# Mutating a minibinder against a Chloroflexota sigma-70 region 4 domain protein

The surface covered by the binder was mostly helical, combining methionine, valine and aromatic side chains with a short loop, exposed backbone groups and several charged residues. It belonged to an RNA polymerase sigma factor 70 region 4 type 2 domain-containing protein from Chloroflexota.

Target sequence, possibly a single domain of that protein: MVERVRDYFILIGHAWICPDCRQRLLAEPETIIVGHKLSDEERACILVLTDESFGTMMTLATATGITVEDVHMAVDHPRSRLRHLGVYRRR

Starting minibinder, 70 residues: GLRALARRVRGASRAERRQAVYEFVDEFAVNTSDPRAIRRAARFLARLPDGAYFLRFFVLSVRHHARRRQ

Predicted starting complex, target first:
Amino acid sequence: MVERVRDYFILIGHAWICPDCRQRLLAEPETIIVGHKLSDEERACILVLTDESFGTMMTLATATGITVEDVHMAVDHPRSRLRHLGVYRRR
Amino acid sequence: GLRALARRVRGASRAERRQAVYEFVDEFAVNTSDPRAIRRAARFLARLPDGAYFLRFFVLSVRHHARRRQ
Repeated sequence: MVERVRDYFILIGHAWICPDCRQRLLAEPETIIVGHKLSDEERACILVLTDESFGTMMTLATATGITVEDVHMAVDHPRSRLRHLGVYRRR
Repeated sequence: GLRALARRVRGASRAERRQAVYEFVDEFAVNTSDPRAIRRAARFLARLPDGAYFLRFFVLSVRHHARRRQ
């Protein structure tokens, strides 16, 4: 059985792989995070990300408060490739 | 790079090897777009313990930086 992966990881992973969704997350983070289950701490981290936060996987790990191994898993995770962020609403 | 990475991973613990690879890949992916250099690095990483893991980390980092250059 595959263990559940937090929405936080999936959001971060997709933002890494998809430039359009990353730009929307950086420009309008409140809009993007609405449909995700995030703790207060996770939400706070997302709201302060910048383009530089996505410079390398090590930098992203520091900015998001997770390990480099977690970032790698998130970026490589099948769920991160399935949907653009904010898709739950009509695009 | 690769020669320096090879020296760092020789006799290294699993944790030290991972750290050395992460630092190498982050620097390499930012600075290198030459396909031959990318293939050489990929072949080296694939041979290390946990090589499949390192190769995926490398590919994802290189693709990211290629897209940022576009």

All structures and outcomes here were computed, with no assay behind any of them.

The starting binder met the target through helices 2 and 4. Helix 2 lay against target Thr56, Met58, Val68 and Glu69, while helix 4 ran from target His72 and Asp76 past Met57 to Trp16. Each variant was made from, and compared with, the parent sequence, meaning the best design at that point.

## 1. Q19I + Y53K

Q19I + Y53K underperformed the starting design in silico by a wide margin. In the parent, binder Gln19 on helix 2 only grazed target Met58, whereas Tyr53 on helix 4 rested against target His72 and hydrogen-bonded to it. The variant could not be placed reliably on the target. Trading an aromatic ring for a flexible lysine may have removed support at His72, but the mutations were not separated.

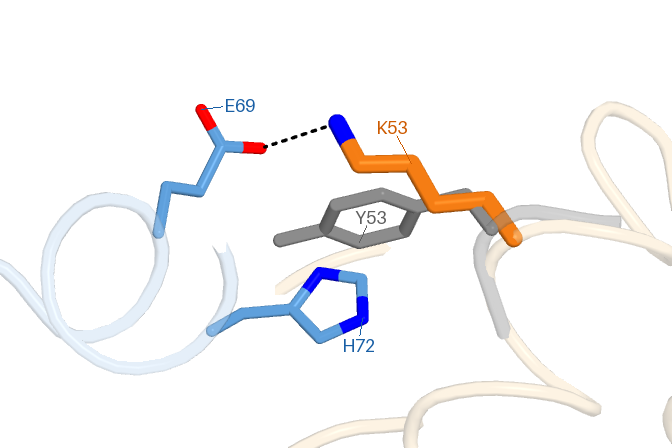
Y53K, with the old side chain in gray, the new one in orange, and target Glu69 and His72 in blue. The close-ups each come from a single predicted structure, whose polar contacts are dashed; the text follows the consensus of the predictions, so the two can differ.

## 2. F57Y

F57Y was expected to be a much stronger binder than the starting design. On helix 4, both the old and new rings sat against target Met57, Val68 and His72, and Tyr57 added a hydrogen bond from its backbone to His72. Tyrosine keeps the flat ring that suits this largely nonpolar patch, but its hydroxyl had no evident target partner, so the contacts explained the gain only in part. This variant became the parent sequence.

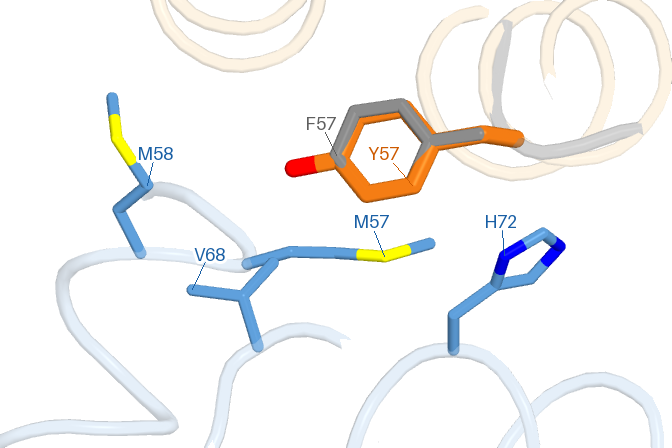
F57Y beside target Met57, Met58, Val68 and His72.

## 3. V30A + Y53R

V30A + Y53R underperformed the parent sequence in silico. Binder Val30 had brushed target Gly55 and Thr56, while alanine made no lasting contact. Arg53 only skimmed target Glu69 and His72, losing the tyrosine's packing and hydrogen bond to His72. Binder Tyr22 also lost its hydrogen bond to Glu69. Arginine seemed a poor substitute for the ring despite the nearby acid, although V30A may have contributed.

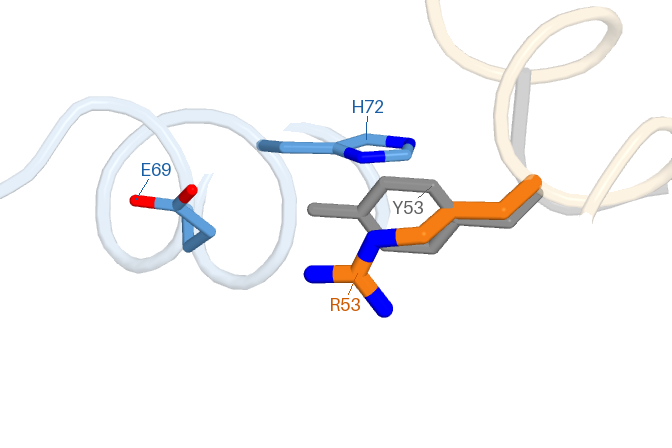
Y53R with target Glu69 and His72.

## 4. Y22N + R67P

With Y22N + R67P, a much weaker binder was predicted. Tyr22 on helix 2 had covered target Met58, Val68 and Glu69, hydrogen-bonding to the last. Arg67 on helix 4 had leaned on target Pro19 and bonded to the backbone of Ile17. No dependable complex emerged for the variant. Asparagine offers less packing surface and proline tends to break helices, so either could have been responsible.

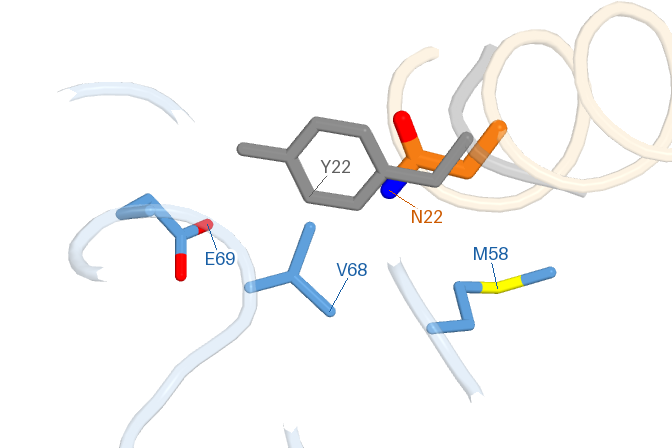
Y22N near target Met58, Val68 and Glu69.

## 5. D26S + H64N

D26S + H64N greatly underperformed in silico. Asp26 on helix 2 had contacted target Thr56 and Met58 and hydrogen-bonded to the Met58 backbone, but serine kept only the Thr56 contact. On helix 4, Asn64 preserved the histidine's packing against target Trp16 and its bond to the Phe54 backbone, while exchanging a bond to the Trp16 backbone for one to Arg22. Binder His65 also lost its bond to the target Gly55 backbone. A looser hold on the target's main chain was a plausible cause.

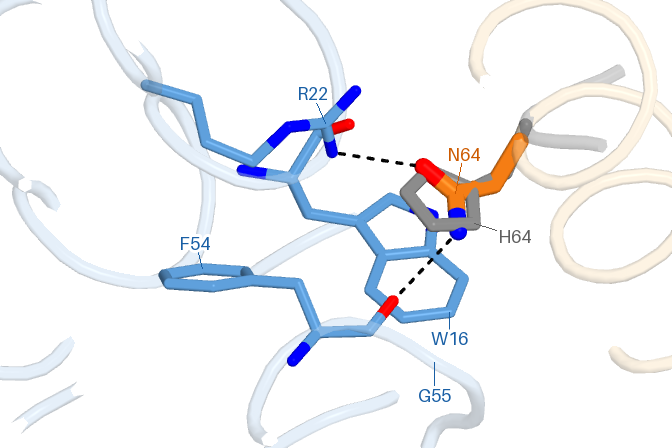
H64N among target Trp16, Arg22, Phe54 and Gly55.

## 6. D26E + Y57F

D26E + Y57F was expected to bind far more weakly than the parent sequence. It had no reliable placement, leaving it unclear what became of the contacts of binder Asp26 with target Thr56 and Met58, or of Tyr57 with Met57, Val68 and His72. Y57F undid the earlier gain, making this the starting design plus D26E. Since that design had formed a defined interface, the longer glutamate probably also fitted poorly against the Met58 backbone.

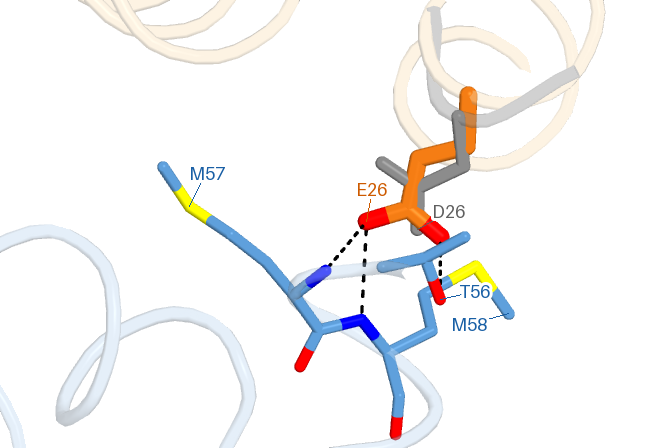
D26E alongside target Thr56, Met57 and Met58.

## 7. S61T

S61T underperformed heavily in silico. Both serine and threonine at this helix 4 position made only glancing contact with target Trp16 and Met57, so the contacts did not explain the loss. Threonine's branched side chain may have crowded its neighbours or suited the helix less well.

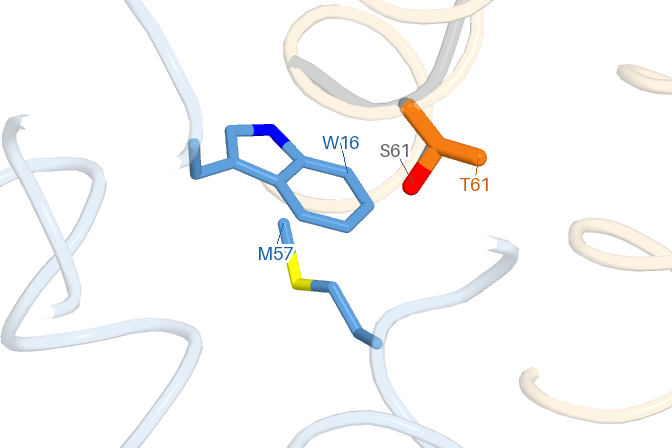
S61T next to target Trp16 and Met57.

## 8. S33T + H65Q

S33T + H65Q outperformed the parent sequence in silico. Binder position 33, in a loop, had no persistent target contact before or after. On helix 4, Gln65 hydrogen-bonded to the target Gly55 backbone as histidine had, a role that an amide readily fills. These contacts neither explained the improvement nor showed which mutation produced it. Both were carried forward with F57Y in the new parent sequence.

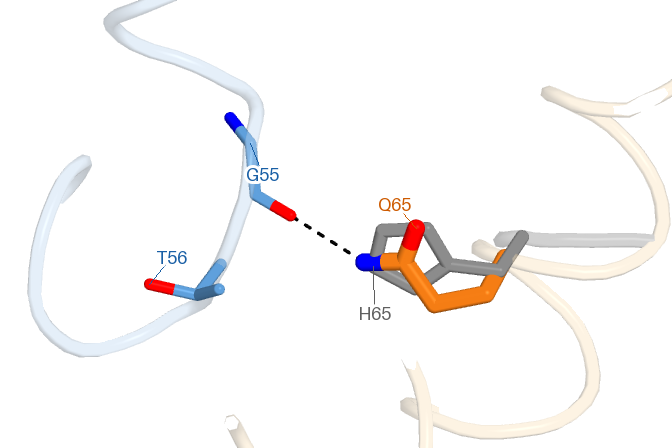
H65Q with target Gly55 and Thr56.

## 9. H64W

For H64W, much weaker binding was predicted. Binder His64 had nestled against target Trp16 and hydrogen-bonded to the backbones of Trp16 and Phe54, whereas the variant gave no trustworthy arrangement. Tryptophan is larger and has one ring nitrogen to histidine's two, so it probably could not reproduce that close polar fit.

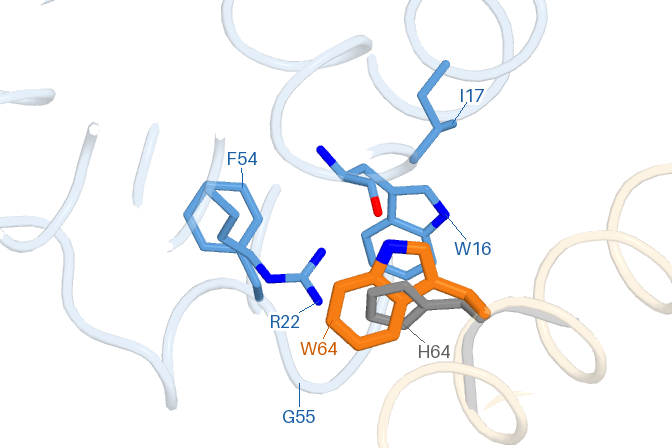
H64W, with the variant laid onto the earlier design's pose, beside target Trp16, Ile17, Arg22, Phe54 and Gly55.

## 10. Y57S + Q65A

Y57S + Q65A fell far below the parent sequence in silico. Where Tyr57 had pressed against target Met57, Val68 and His72, serine scarcely reached Met57 and His72. Ala65 lost the glutamine's bond to the target Gly55 backbone, although binder Arg68 gained contact with Gly55. Both shortened side chains gave up interactions, and either could have mattered.

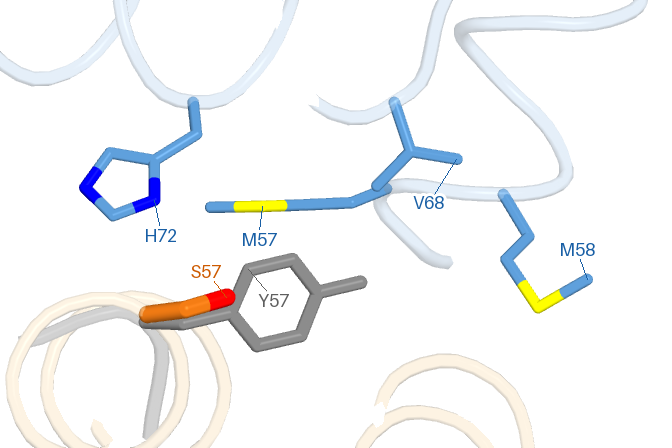
Y57S with target Met57, Met58, Val68 and His72.

## 11. Y57L

Y57L was expected to be a much weaker binder. Leucine still met target Met57 and His72 but lost the tyrosine's contact with Val68. Hydrophobicity alone therefore seemed insufficient, and the ring's reach probably helped. Reach could not be the whole explanation, however, because phenylalanine had also contacted Val68.

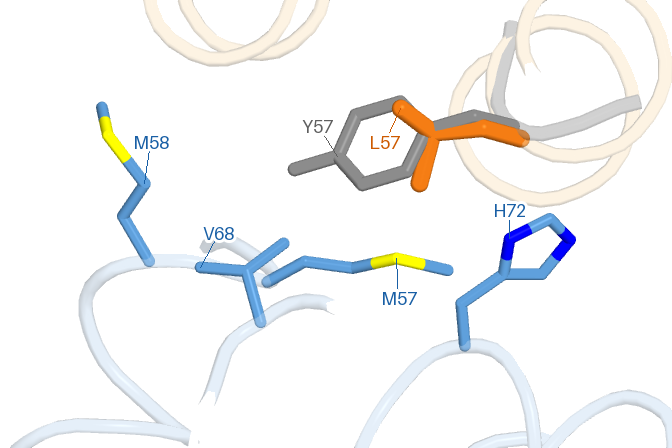
Y57L beside target Met57, Met58, Val68 and His72.

## 12. E23Q

E23Q performed about level with the parent sequence in silico. Glutamate and glutamine at this helix 2 position both lay against target Met58, suggesting that the contact did not need a negative charge. The mutation was not kept.

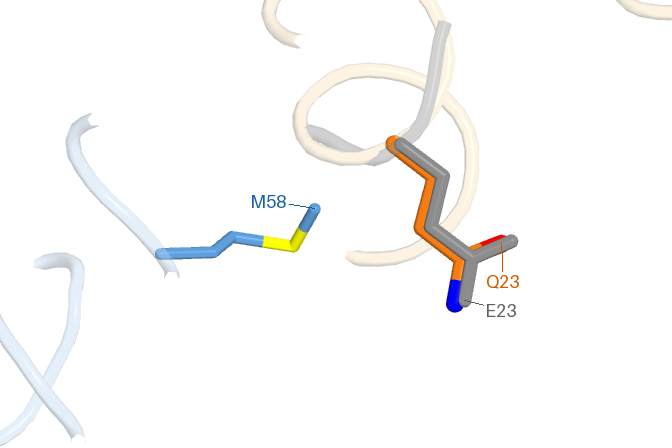
E23Q next to target Met58.

## 13. Y53A

Y53A underperformed sharply in silico. Alanine lost the tyrosine's packing and hydrogen bond to target His72, and binder Arg56 no longer packed against target Asp76. This single mutation supported what the lysine and arginine variants had suggested: tyrosine probably suited His72 by offering a ring and a polar group together.

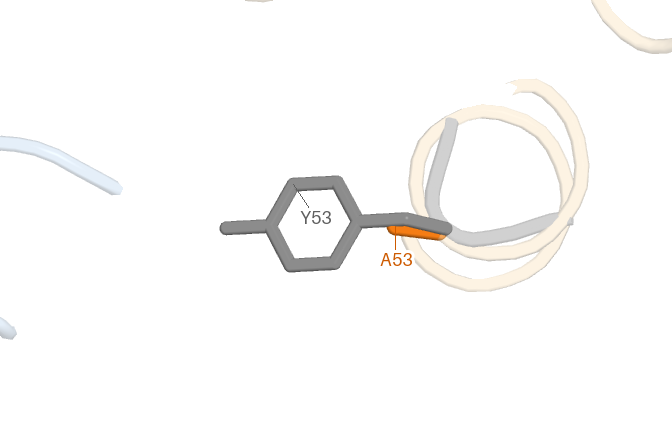
Y53A, with the old binder laid onto the new pose and no target residue close enough to be drawn.

## 14. R18Y + H64Y

R18Y + H64Y gave a far weaker predicted binder. In the parent, Arg18 on helix 2 formed a salt bridge with target Glu69, and His64 bonded to the target Trp16 and Phe54 backbones. The variant's position on the target was uncertain. Tyrosine lacks arginine's charge and is bulkier than histidine, so both sites may have suffered.

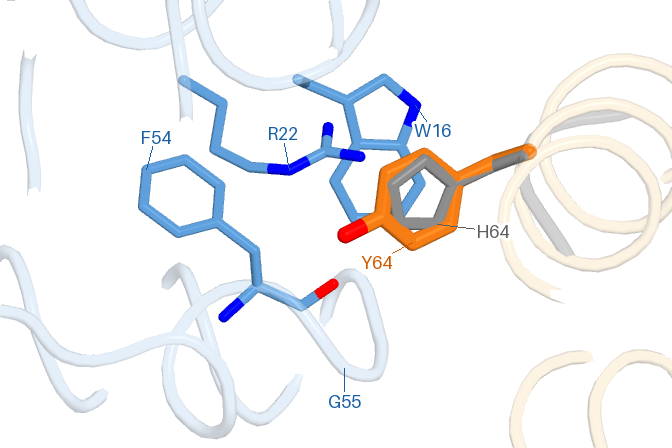
H64Y, with the variant laid onto the earlier design's pose, near target Trp16, Arg22, Phe54 and Gly55.

## 15. E27G

E27G left predicted binding essentially unchanged. Neither glutamate nor glycine at this helix 2 position made sustained contact with the target, which may explain why even a residue that often loosens helices was tolerated. The parent sequence kept Glu27.

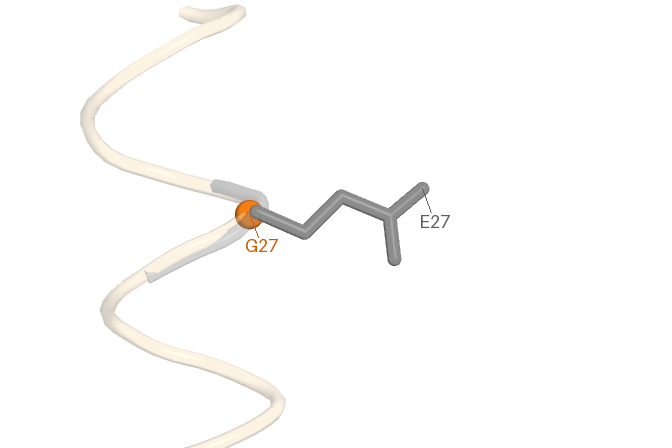
E27G, with no target residue near enough to be drawn.

## 16. Y57P + R68F

Y57P + R68F underperformed by a large margin in silico. Binder Tyr57 had covered target Met57, Val68 and His72, while Arg68, late in helix 4, had formed a salt bridge with target Asp51 despite lying near the like-charged Arg22. No convincing complex was obtained. Proline removed the ring and may have distorted the helix, while phenylalanine could not pair with Asp51. Their separate effects were unknown.

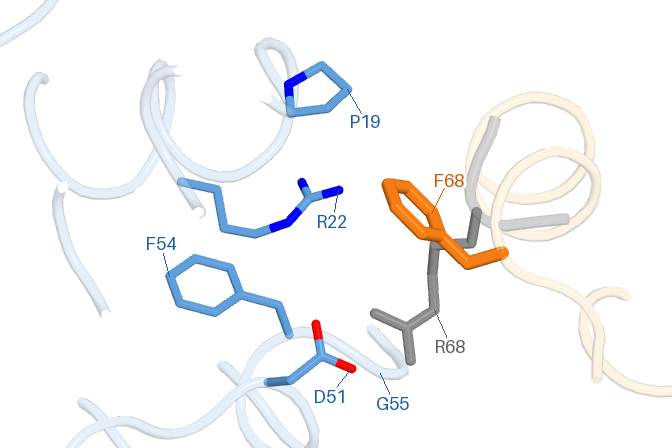
R68F, with the variant laid onto the earlier design's pose, among target Pro19, Arg22, Asp51, Phe54 and Gly55.

## 17. Y22N

Y22N alone was expected to be a weaker binder than the parent sequence. Asparagine stayed against target Met58 but lost Val68 and Glu69, including the hydrogen bond, probably because it was too short. The drop was milder than in variant 4, hinting that R67P had added harm there, although the parents differed.

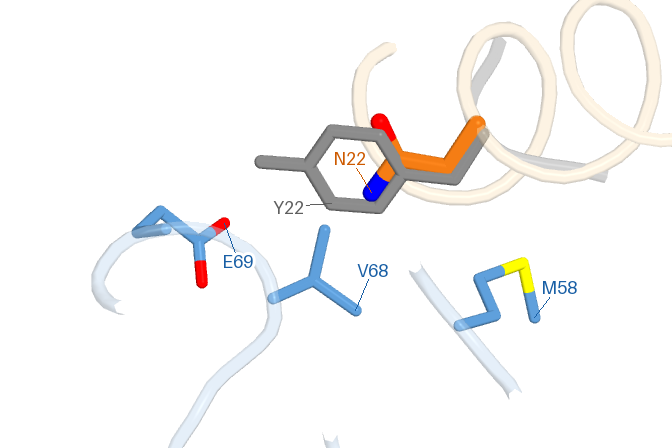
Y22N with target Met58, Val68 and Glu69.

## Final design and target preferences

The best design was variant 8, carrying S33T + F57Y + H65Q. It far outperformed the start in silico, and its interface was predicted with confidence.

Final sequence: GLRALARRVRGASRAERRQAVYEFVDEFAVNTTDPRAIRRAARFLARLPDGAYFLRYFVLSVRHQARRRQ

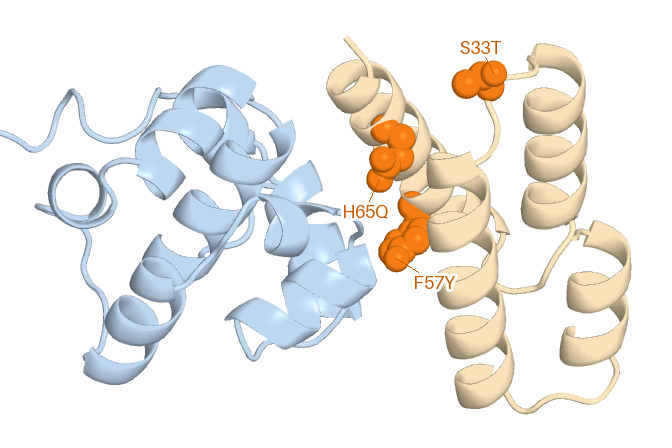
The whole final complex, with the target in pale blue, the binder in pale orange, and side chains that differ from the start as orange spheres.

The predictions favored a binder with tyrosines across the target's helical face: Tyr57 on Met57, Val68 and His72, Tyr53 on His72, and Tyr22 spanning Met58, Val68 and Glu69. They also favored polar side chains that reached the target backbone, with His64 at Trp16 and Phe54 and, less certainly, Asp26 at Met58 and Gln65 at Gly55.

Around these, binder Arg18, Arg56 and Arg68 paired with target Glu69, Asp76 and Asp51 respectively, and binder Leu60 covered Met57, Val75 and Asp76, though none was tested alone. Binder positions 23 and 27 tolerated losing their charge.

The predictions argued against replacing Tyr57, even with phenylalanine, against shrinking Tyr22 or Tyr53, and against a larger ring at 64 or threonine at 61. On the weaker evidence of paired mutations, they also disfavored changing the length of Asp26 or putting proline in helix 4.